Scientist: How does this 72-residue minibinder sit on its target, UPF0301 protein NMB1336 from Neisseria meningitidis serogroup B?

Target: MNLSNHFLIAMPDMEDAFFSQSVVYICKHDEDGALGIAINKPSPITMDMIFSATGKNIPMRMQHDSVMMGGPVQVERGYVVHTPIGNWQSSIGVSDNIALTSSRDVIENISREGAVDKALISIGYSSWSKGQLERELADNAWLTVPADEHILFDIPYEHRYAAAFAKLGIDPLALFSGAGHA

Starting design: MDEFGDLEDDFDRSEIIGAQIKAFDNFTPVMKVYVAKIFYRYFKEKGKLEEFLEQYPDKRKWVEPLKGLPNV

Computed backbone of the complex, before any changes:
């Protein structure tokens, strides 16, 4: 019932224009709904485009990294999924080690030793109203698996769908067969 | 729901909107729809919507249809 710190994996036949073939990291799931970040939907915005106006140094290796479109909600705002949790102004704990932060202080400190180990940056987020995620799960729109930090932070976004799907240990072709094997 | 609110310490919306303006042509069509809604709301809120559309005429076709729609 609580899918915080899980991936939602869009069923291969999902036709939603944004969520088709998506992996969504669920940051919060309670009786009032759910909040998540799509982790394999790159925007054309790069890290240097967002942070140049702040005058802050981000690591050179990150400056050309794509910022994800985390979902259709509040795409004018930035969100950071990161480890360790830390102590940031607008932040929620997702697991014992991972937080979702919307305040800019986490990015301003990203180069400070020990402050942020790994981060995924997005604009916008995905939201489910009360009962909506449960209905979509009952309708077989999503598969679920416990989150994996390697998939979340370490591998290229292009590979995240296949990697998350592989954690289920099922043959994708079996999902299209209603009467048996493909 | 919106868990984070519009605190002064959040990412500056103007910086992200600026990046969205610069990168607009490279968004997918579905992403352009969401970004155009933000342009409409933000510049209407600032009283600068027509100024924006005159400055960026290539974005008019995405933003202008939102005028007069409920719940944009």
């Amino acid at each position: 019932m609580n899918l915080s710190n899980h991936f939602l994996i869009a069923m291969p036949d999902m036709e939603d224009a944004f969520f088709s073939q998506s992996v969504v990291y669920i940051c919060k799931h309670d009786e009032d709904g759910a909040l998540g970040i799509a982790i394999n939907k790159p925007s054309p915005i790069t890290m240097d485009m967002i942070f140049s106006a702040t005058g802050k140094n981000i690591p050179m290796r990150m400056q050309h990294d794509s910022v994800m479109m985390g979902g259709p909600v509040q795409v004018e705002r930035g969100y950071v999924v990161h480890t360790p949790i830390g102590n940031w102004q607008s932040s929620i704990g997702v697991s014992d080690n991972i937080a979702l932060t919307s305040s800019r202080d986490v990015i301003e400190n990203i180069s400070r030793e020990g402050a942020v180990d790994k981060a995924l940056i997005s604009i916008g987020y995905s939201s489910w109203s009360k009962g909506q995620l449960e209905r979509e799960l009952a309708d077989n729109a999503w598969l679920t698996v416990p989150a994996d930090e390697h998939i979340l932070f370490d591998i290229p976004y292009e590979h995240r769908y296949a990697a998350a799907f592989a954690k289920l240990g099922i043959d994708p072709l079996a999902l299209f067969s209603g009467a048996g094997h493909a | 729901m919106d868990e984070f609110g519009d605190l002064e310490d959040d990412f500056d919306r103007s910086e992200i909107i600026g990046a969205q303006i610069k990168a607009f042509d490279n968004f997918t069509p579905v992403m352009k729809v969401y970004v155009a809604k933000i342009f409409y709301r933000y510049f209407k809120e600032k009283g600068k919507l027509e100024e924006f559309l005159e400055q960026y005429p290539d974005k008019r076709k995405w933003v202008e249809p939102l005028k007069g729609l409920p719940n944009v």

Colleague: All structures and binding effects here are computed, not measured. In the binder's opening loop, Phe4 lies against target Tyr79, Ile92, Leu100 and Ser102. Helix 1 runs past target Arg104, Arg77 and Glu76 toward Pro44, while helix 2 meets target Phe18, Met69 and Val75. Each round is compared with the working design, the best so far.

Scientist: What does the replacement N26K do in helix 1?

Colleague: It is predicted to stabilize the complex slightly and enters the working design. Both asparagine and lysine rest on target Pro44, so the contacts don't explain the gain.

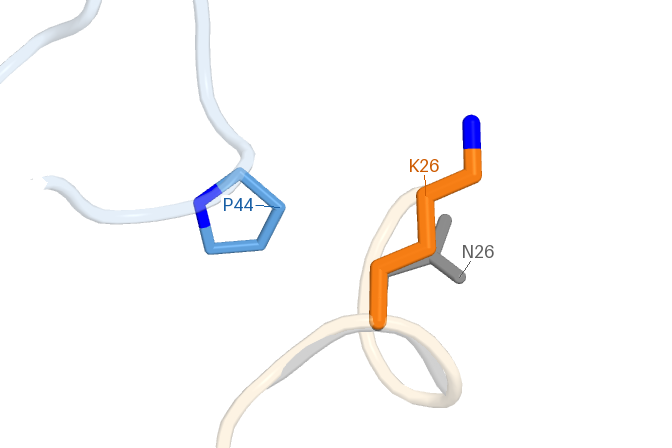
N26K beside Pro44, with the old side chain gray, the new one orange and the target residue blue. The close-ups each come from a single predicted structure, whose polar contacts are dashed; only those that persist from model to model count as bonds in the text.

Scientist: And A19L, in the same helix?

Colleague: The calculation slightly disfavors it, so alanine stays. Leucine keeps target Ile45 and Met49 and adds Ile50 and Ala53, but binder Phe11 leaves target Phe51. The extra bulk may disturb neighboring packing.

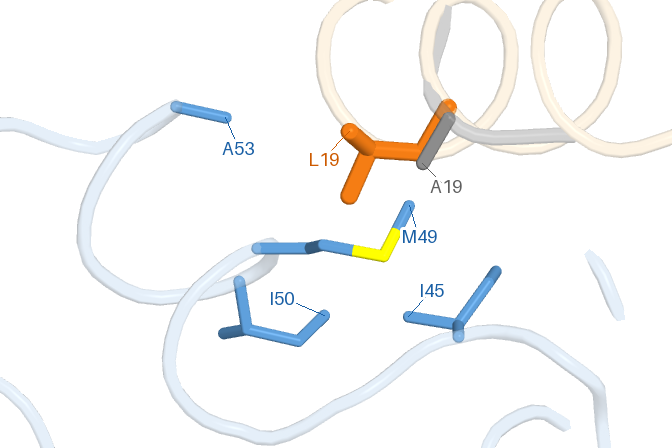
A19L among target Ile45, Met49, Ile50 and Ala53.

Scientist: What about G5W+F11N+E15S?

Colleague: That set is predicted to destabilize the complex and is dropped. The pose shifts, with loop residue Trp5 reaching target Leu35, Tyr79 and Tyr125. In helix 1, Ser15 remains peripheral, while Asn11 gives up phenylalanine's broad, largely hydrophobic contact, a plausible cost.

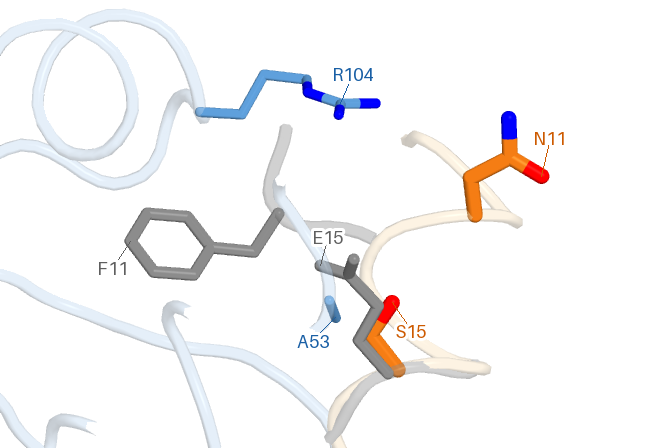
F11N and E15S near target Ala53 and Arg104, with the old binder overlaid on the new pose.

Scientist: How does M1L+M31E fare?

Colleague: Predicted stability is about the same, and neither is kept. Leu1 gives the previously unengaged terminus a contact with target Tyr125. In helix 2, Glu31 retains target Met69 but loses Lys41, despite their opposite charges.

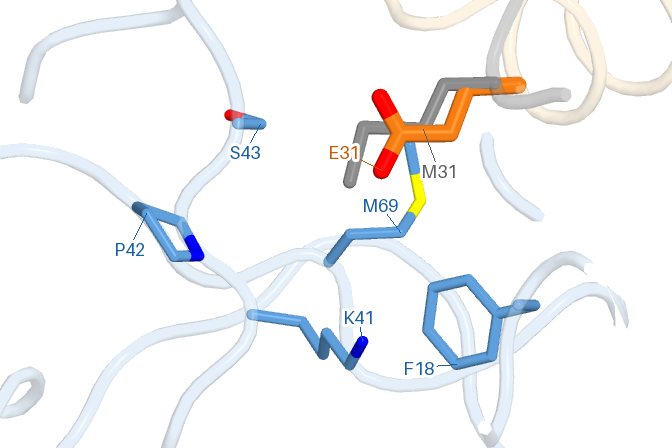
M31E near target Lys41 and Met69.

Scientist: And D12L, in helix 1?

Colleague: The calculation is indifferent, so aspartate remains. Leucine settles against target Arg104, which aspartate only grazes, but the pose shifts and binder Phe11 loses some packing, perhaps cancelling any benefit.

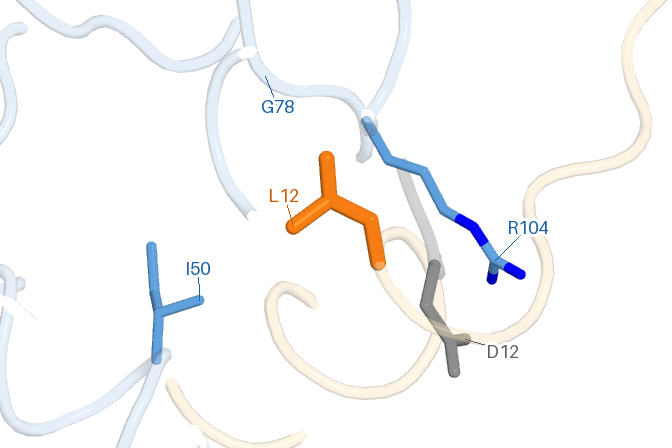
D12L with target Ile50, Gly78 and Arg104.

Scientist: What happens with E8I, in the opening loop?

Colleague: It is disfavored by the calculation and set aside. Glutamate has no steady partner, and isoleucine merely brushes target Arg77, probably leaving a hydrophobic group exposed. Binder Phe11 also loses packing.

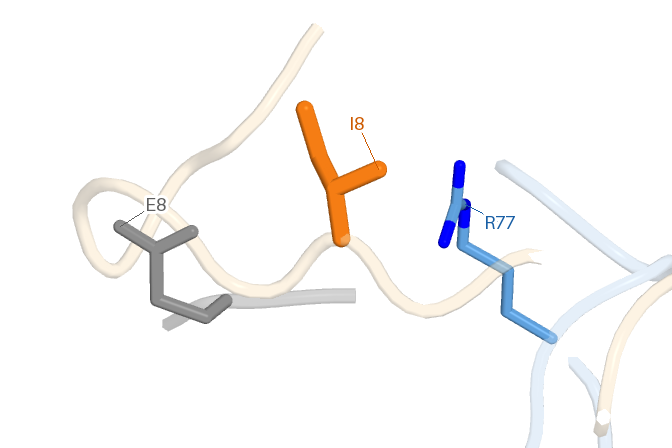
E8I near target Arg77, with the old binder overlaid on the new pose.

Scientist: What of E8N+D10L+Q20L?

Colleague: Together they are predicted to destabilize the complex, so none stays. Asn8 gains hydrogen bonds and Leu10 spreads onto target Tyr79, Val80 and Ile107. However, binder Phe11 loses contacts, and Leu20 trades glutamine's hydrogen bond to the target Val75 backbone for contact with Ile45. Either loss could matter.

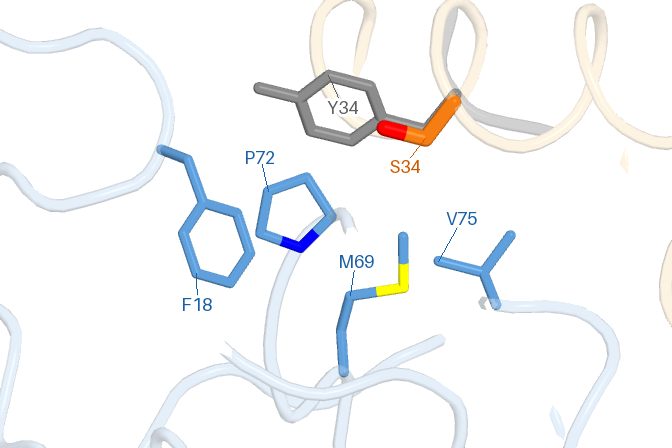
Y34S near target Phe18, Met69, Pro72 and Val75.

Scientist: And E15K+Y34S, the round that comes just before that set, against the same working design?

Colleague: Predicted stability hardly changes, and the pair is left out. Lys15 stays at the interface's edge. In helix 2, Ser34 keeps target Val75 but loses Phe18 and Pro72. New loop contacts with target Arg77 may compensate. Thus E8N+D10L+Q20L also starts from a design carrying only N26K.

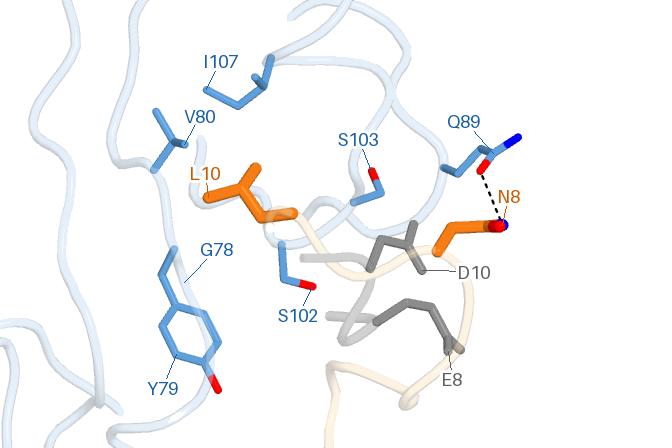
D10L and E8N near target Tyr79, Val80, Gln89 and Ile107, with the old binder overlaid on the new pose.

Scientist: What does D2I do near the terminus?

Colleague: It is slightly disfavored by the calculation and isn't kept. Aspartate skims target Tyr125, whereas isoleucine lies against Lys28, Gly33, Ala34 and Leu35. Those added contacts don't account for the decline.

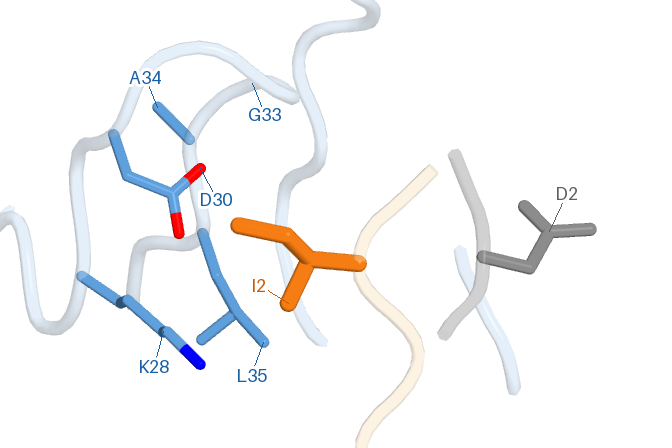
D2I near target Lys28, Gly33, Ala34 and Leu35, with the old binder overlaid on the new pose.

Scientist: And A23W, in helix 1?

Colleague: Tryptophan is predicted to destabilize the complex, so alanine stays. Contact moves from target Pro44 to Ile45 and Met49, while binder Ala19 loses target Ile45. The large ring may crowd a closely fitting helix face.

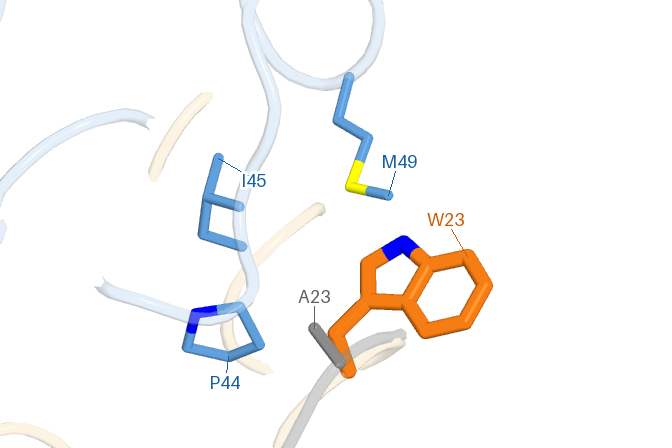
A23W with target Pro44, Ile45 and Met49.

Scientist: How about E3I+D12L+I38A?

Colleague: The calculation favors it, and all three join the working design. Unlike the unengaged glutamate, Ile3 nestles against target Lys28, Leu35 and Ile92. Leu12 only grazes target Ile50, and Ala38 in helix 2 keeps target Glu76 but loses Val75. Hydrophobic anchoring of the loop is a plausible reason, though no variant isolates it.

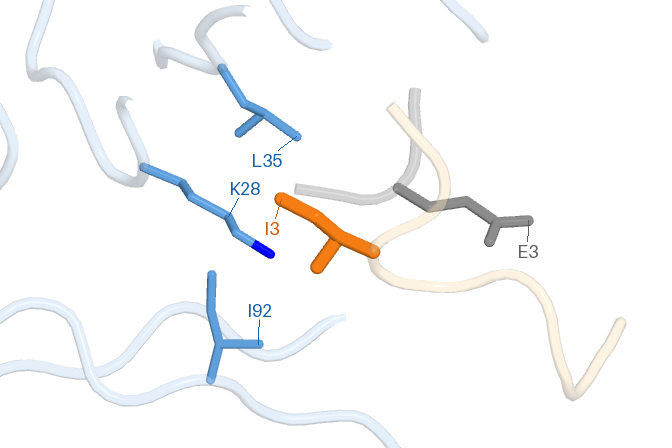
E3I with target Lys28, Leu35 and Ile92, with the old binder overlaid on the new pose.

Scientist: What follows from I3Q+R13K+A38Y?

Colleague: It is predicted to destabilize the complex greatly and is discarded. Gln3 makes hydrogen bonds but leaves target Lys28 and Ile92. In helix 1, Lys13 lacks arginine's salt bridge to target Glu76, and Tyr38 reaches nothing new. Lost hydrophobic contact and lost charge pairing may both contribute.

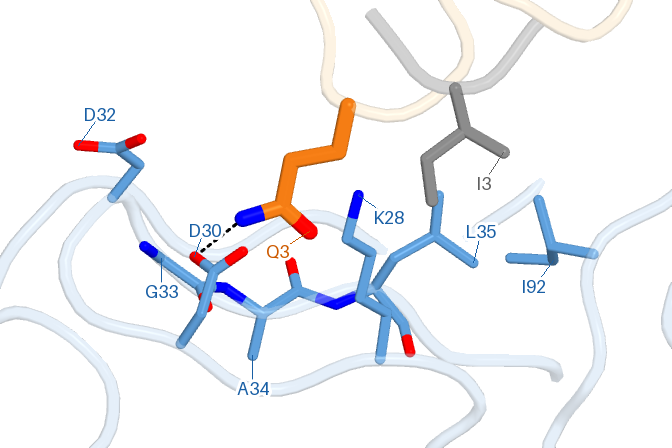
I3Q near target Lys28, Asp30, Leu35 and Ile92.

Scientist: And L7K+E15A?

Colleague: This pair is slightly favored by the calculation and carried forward. Loop position 7 has little target contact either way, so lysine may suit its exposure. Ala15 eases off target Ala53 while binder Phe11 gains that contact, possibly using the freed space.

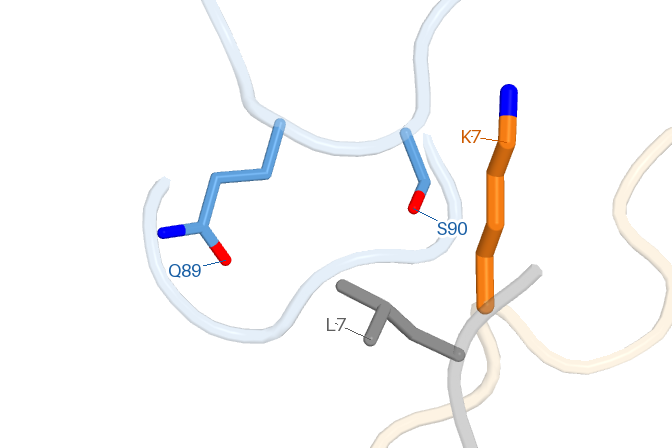
L7K near target Gln89 and Ser90.

Scientist: What does M1L+R13N give?

Colleague: A predicted destabilization, so the working design stands. Leu1 loses methionine's contacts with target Lys28, Gly33 and Ser127, and neutral Asn13 cannot form the salt bridge to target Glu76. Their effects aren't separated here.

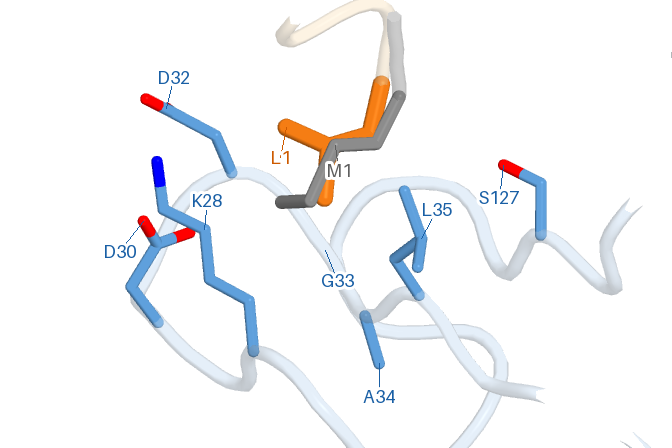
M1L near target Lys28, Gly33, Leu35 and Ser127.

Scientist: How does F4G+A19W+V35M compare?

Colleague: The calculation disfavors it, and it is dropped. Glycine removes the ring lying against target Tyr79, Leu100 and their neighbors, probably loosening the loop. Trp19 adds target Ile50 and Ala53, but binder Ala23 leaves target Pro44. Position 35 in helix 2 remains marginal.

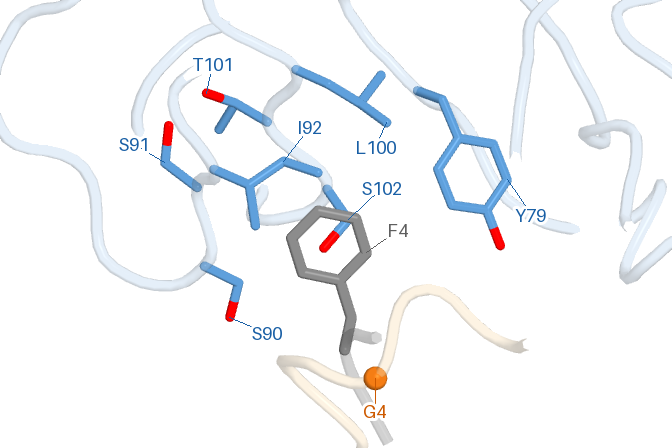
F4G with target Tyr79, Ser90, Leu100 and Ser102.

Scientist: And F11Y+A19L+Y56F?

Colleague: The predicted effect is about neutral, and none is adopted. Tyr11 hydrogen-bonds to the target Ala53 backbone but loses Arg104, perhaps an even trade. Leu19 adds target Ile50, and loop position 56 has no steady partner either way.

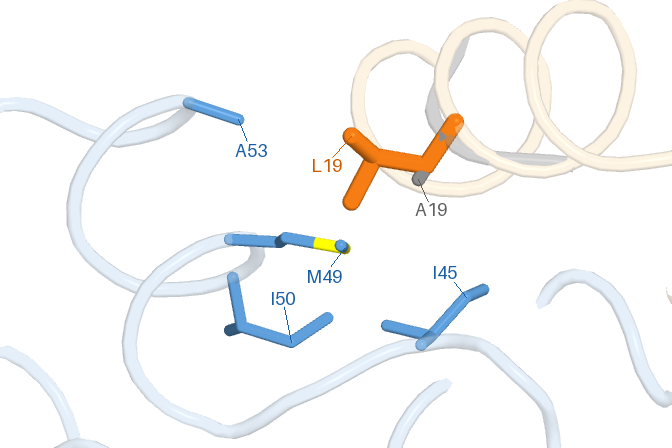
A19L beside target Ile45, Met49, Ile50 and Ala53.

Scientist: What about M1N+A15W?

Colleague: It is predicted to destabilize the complex and isn't retained. Asn1 loses methionine's packing and its backbone hydrogen bonds to target Tyr125 and Ser127. Trp15 leans on target Ser52 and Ala53, while binder Ala19 loses target Ile45. A released terminus may be the main cost.

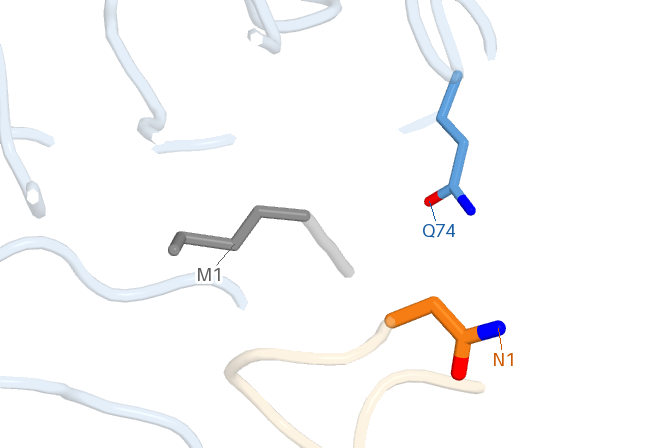
M1N near target Gln74, with the old binder overlaid on the new pose.

Scientist: And M1H+F4H+K26W?

Colleague: It is strongly disfavored by the calculation and rejected. The binder cannot be placed reliably, so its new contacts are unknown. Making two hydrophobic loop anchors more polar could be responsible, though Trp26, replacing the lysine beside target Pro44, may contribute.

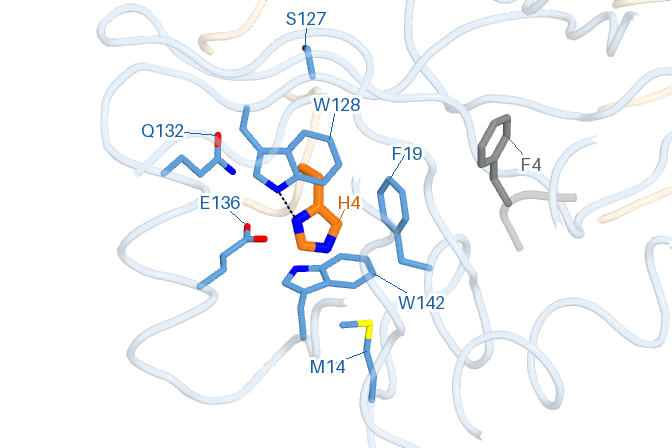
F4H with target Met14, Phe19 and Trp128, with the old binder overlaid on the new pose.

Scientist: Which design is best overall?

Colleague: The one carrying E3I+L7K+D12L+E15A+N26K+I38A. The calculation strongly favors it over the start, and its interface is predicted with confidence.

Final design: MDIFGDKEDDFLRSAIIGAQIKAFDKFTPVMKVYVAKAFYRYFKEKGKLEEFLEQYPDKRKWVEPLKGLPNV

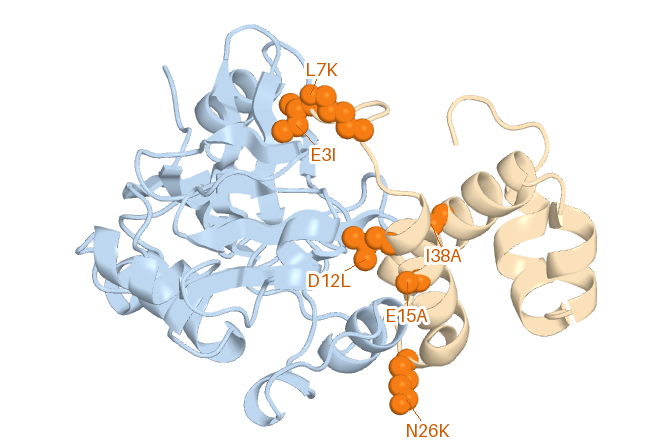
The final complex, with the target pale blue, the binder pale orange and side chains that differ from the start as orange spheres.

Scientist: So what does this target want from a binder?

Colleague: The predictions favor hydrophobic anchors in the opening loop: Met1 and Ile3 around target Leu35, and Phe4 against target Tyr79 and Leu100. In helix 1 they favor an aromatic residue at 11, Arg13 paired with target Glu76, Gln20 bonded to the target Val75 backbone, and small residues at 19 and 23. Binder Ile16, Phe27, Val30 and Met31 supply further nonpolar packing.

They argue against bulk at 23, an exposed hydrophobic residue at 8, and making the loop anchors polar or tiny. Many of these preferences are inferred from combined replacements, and extra contacts alone often fail to improve predicted binding.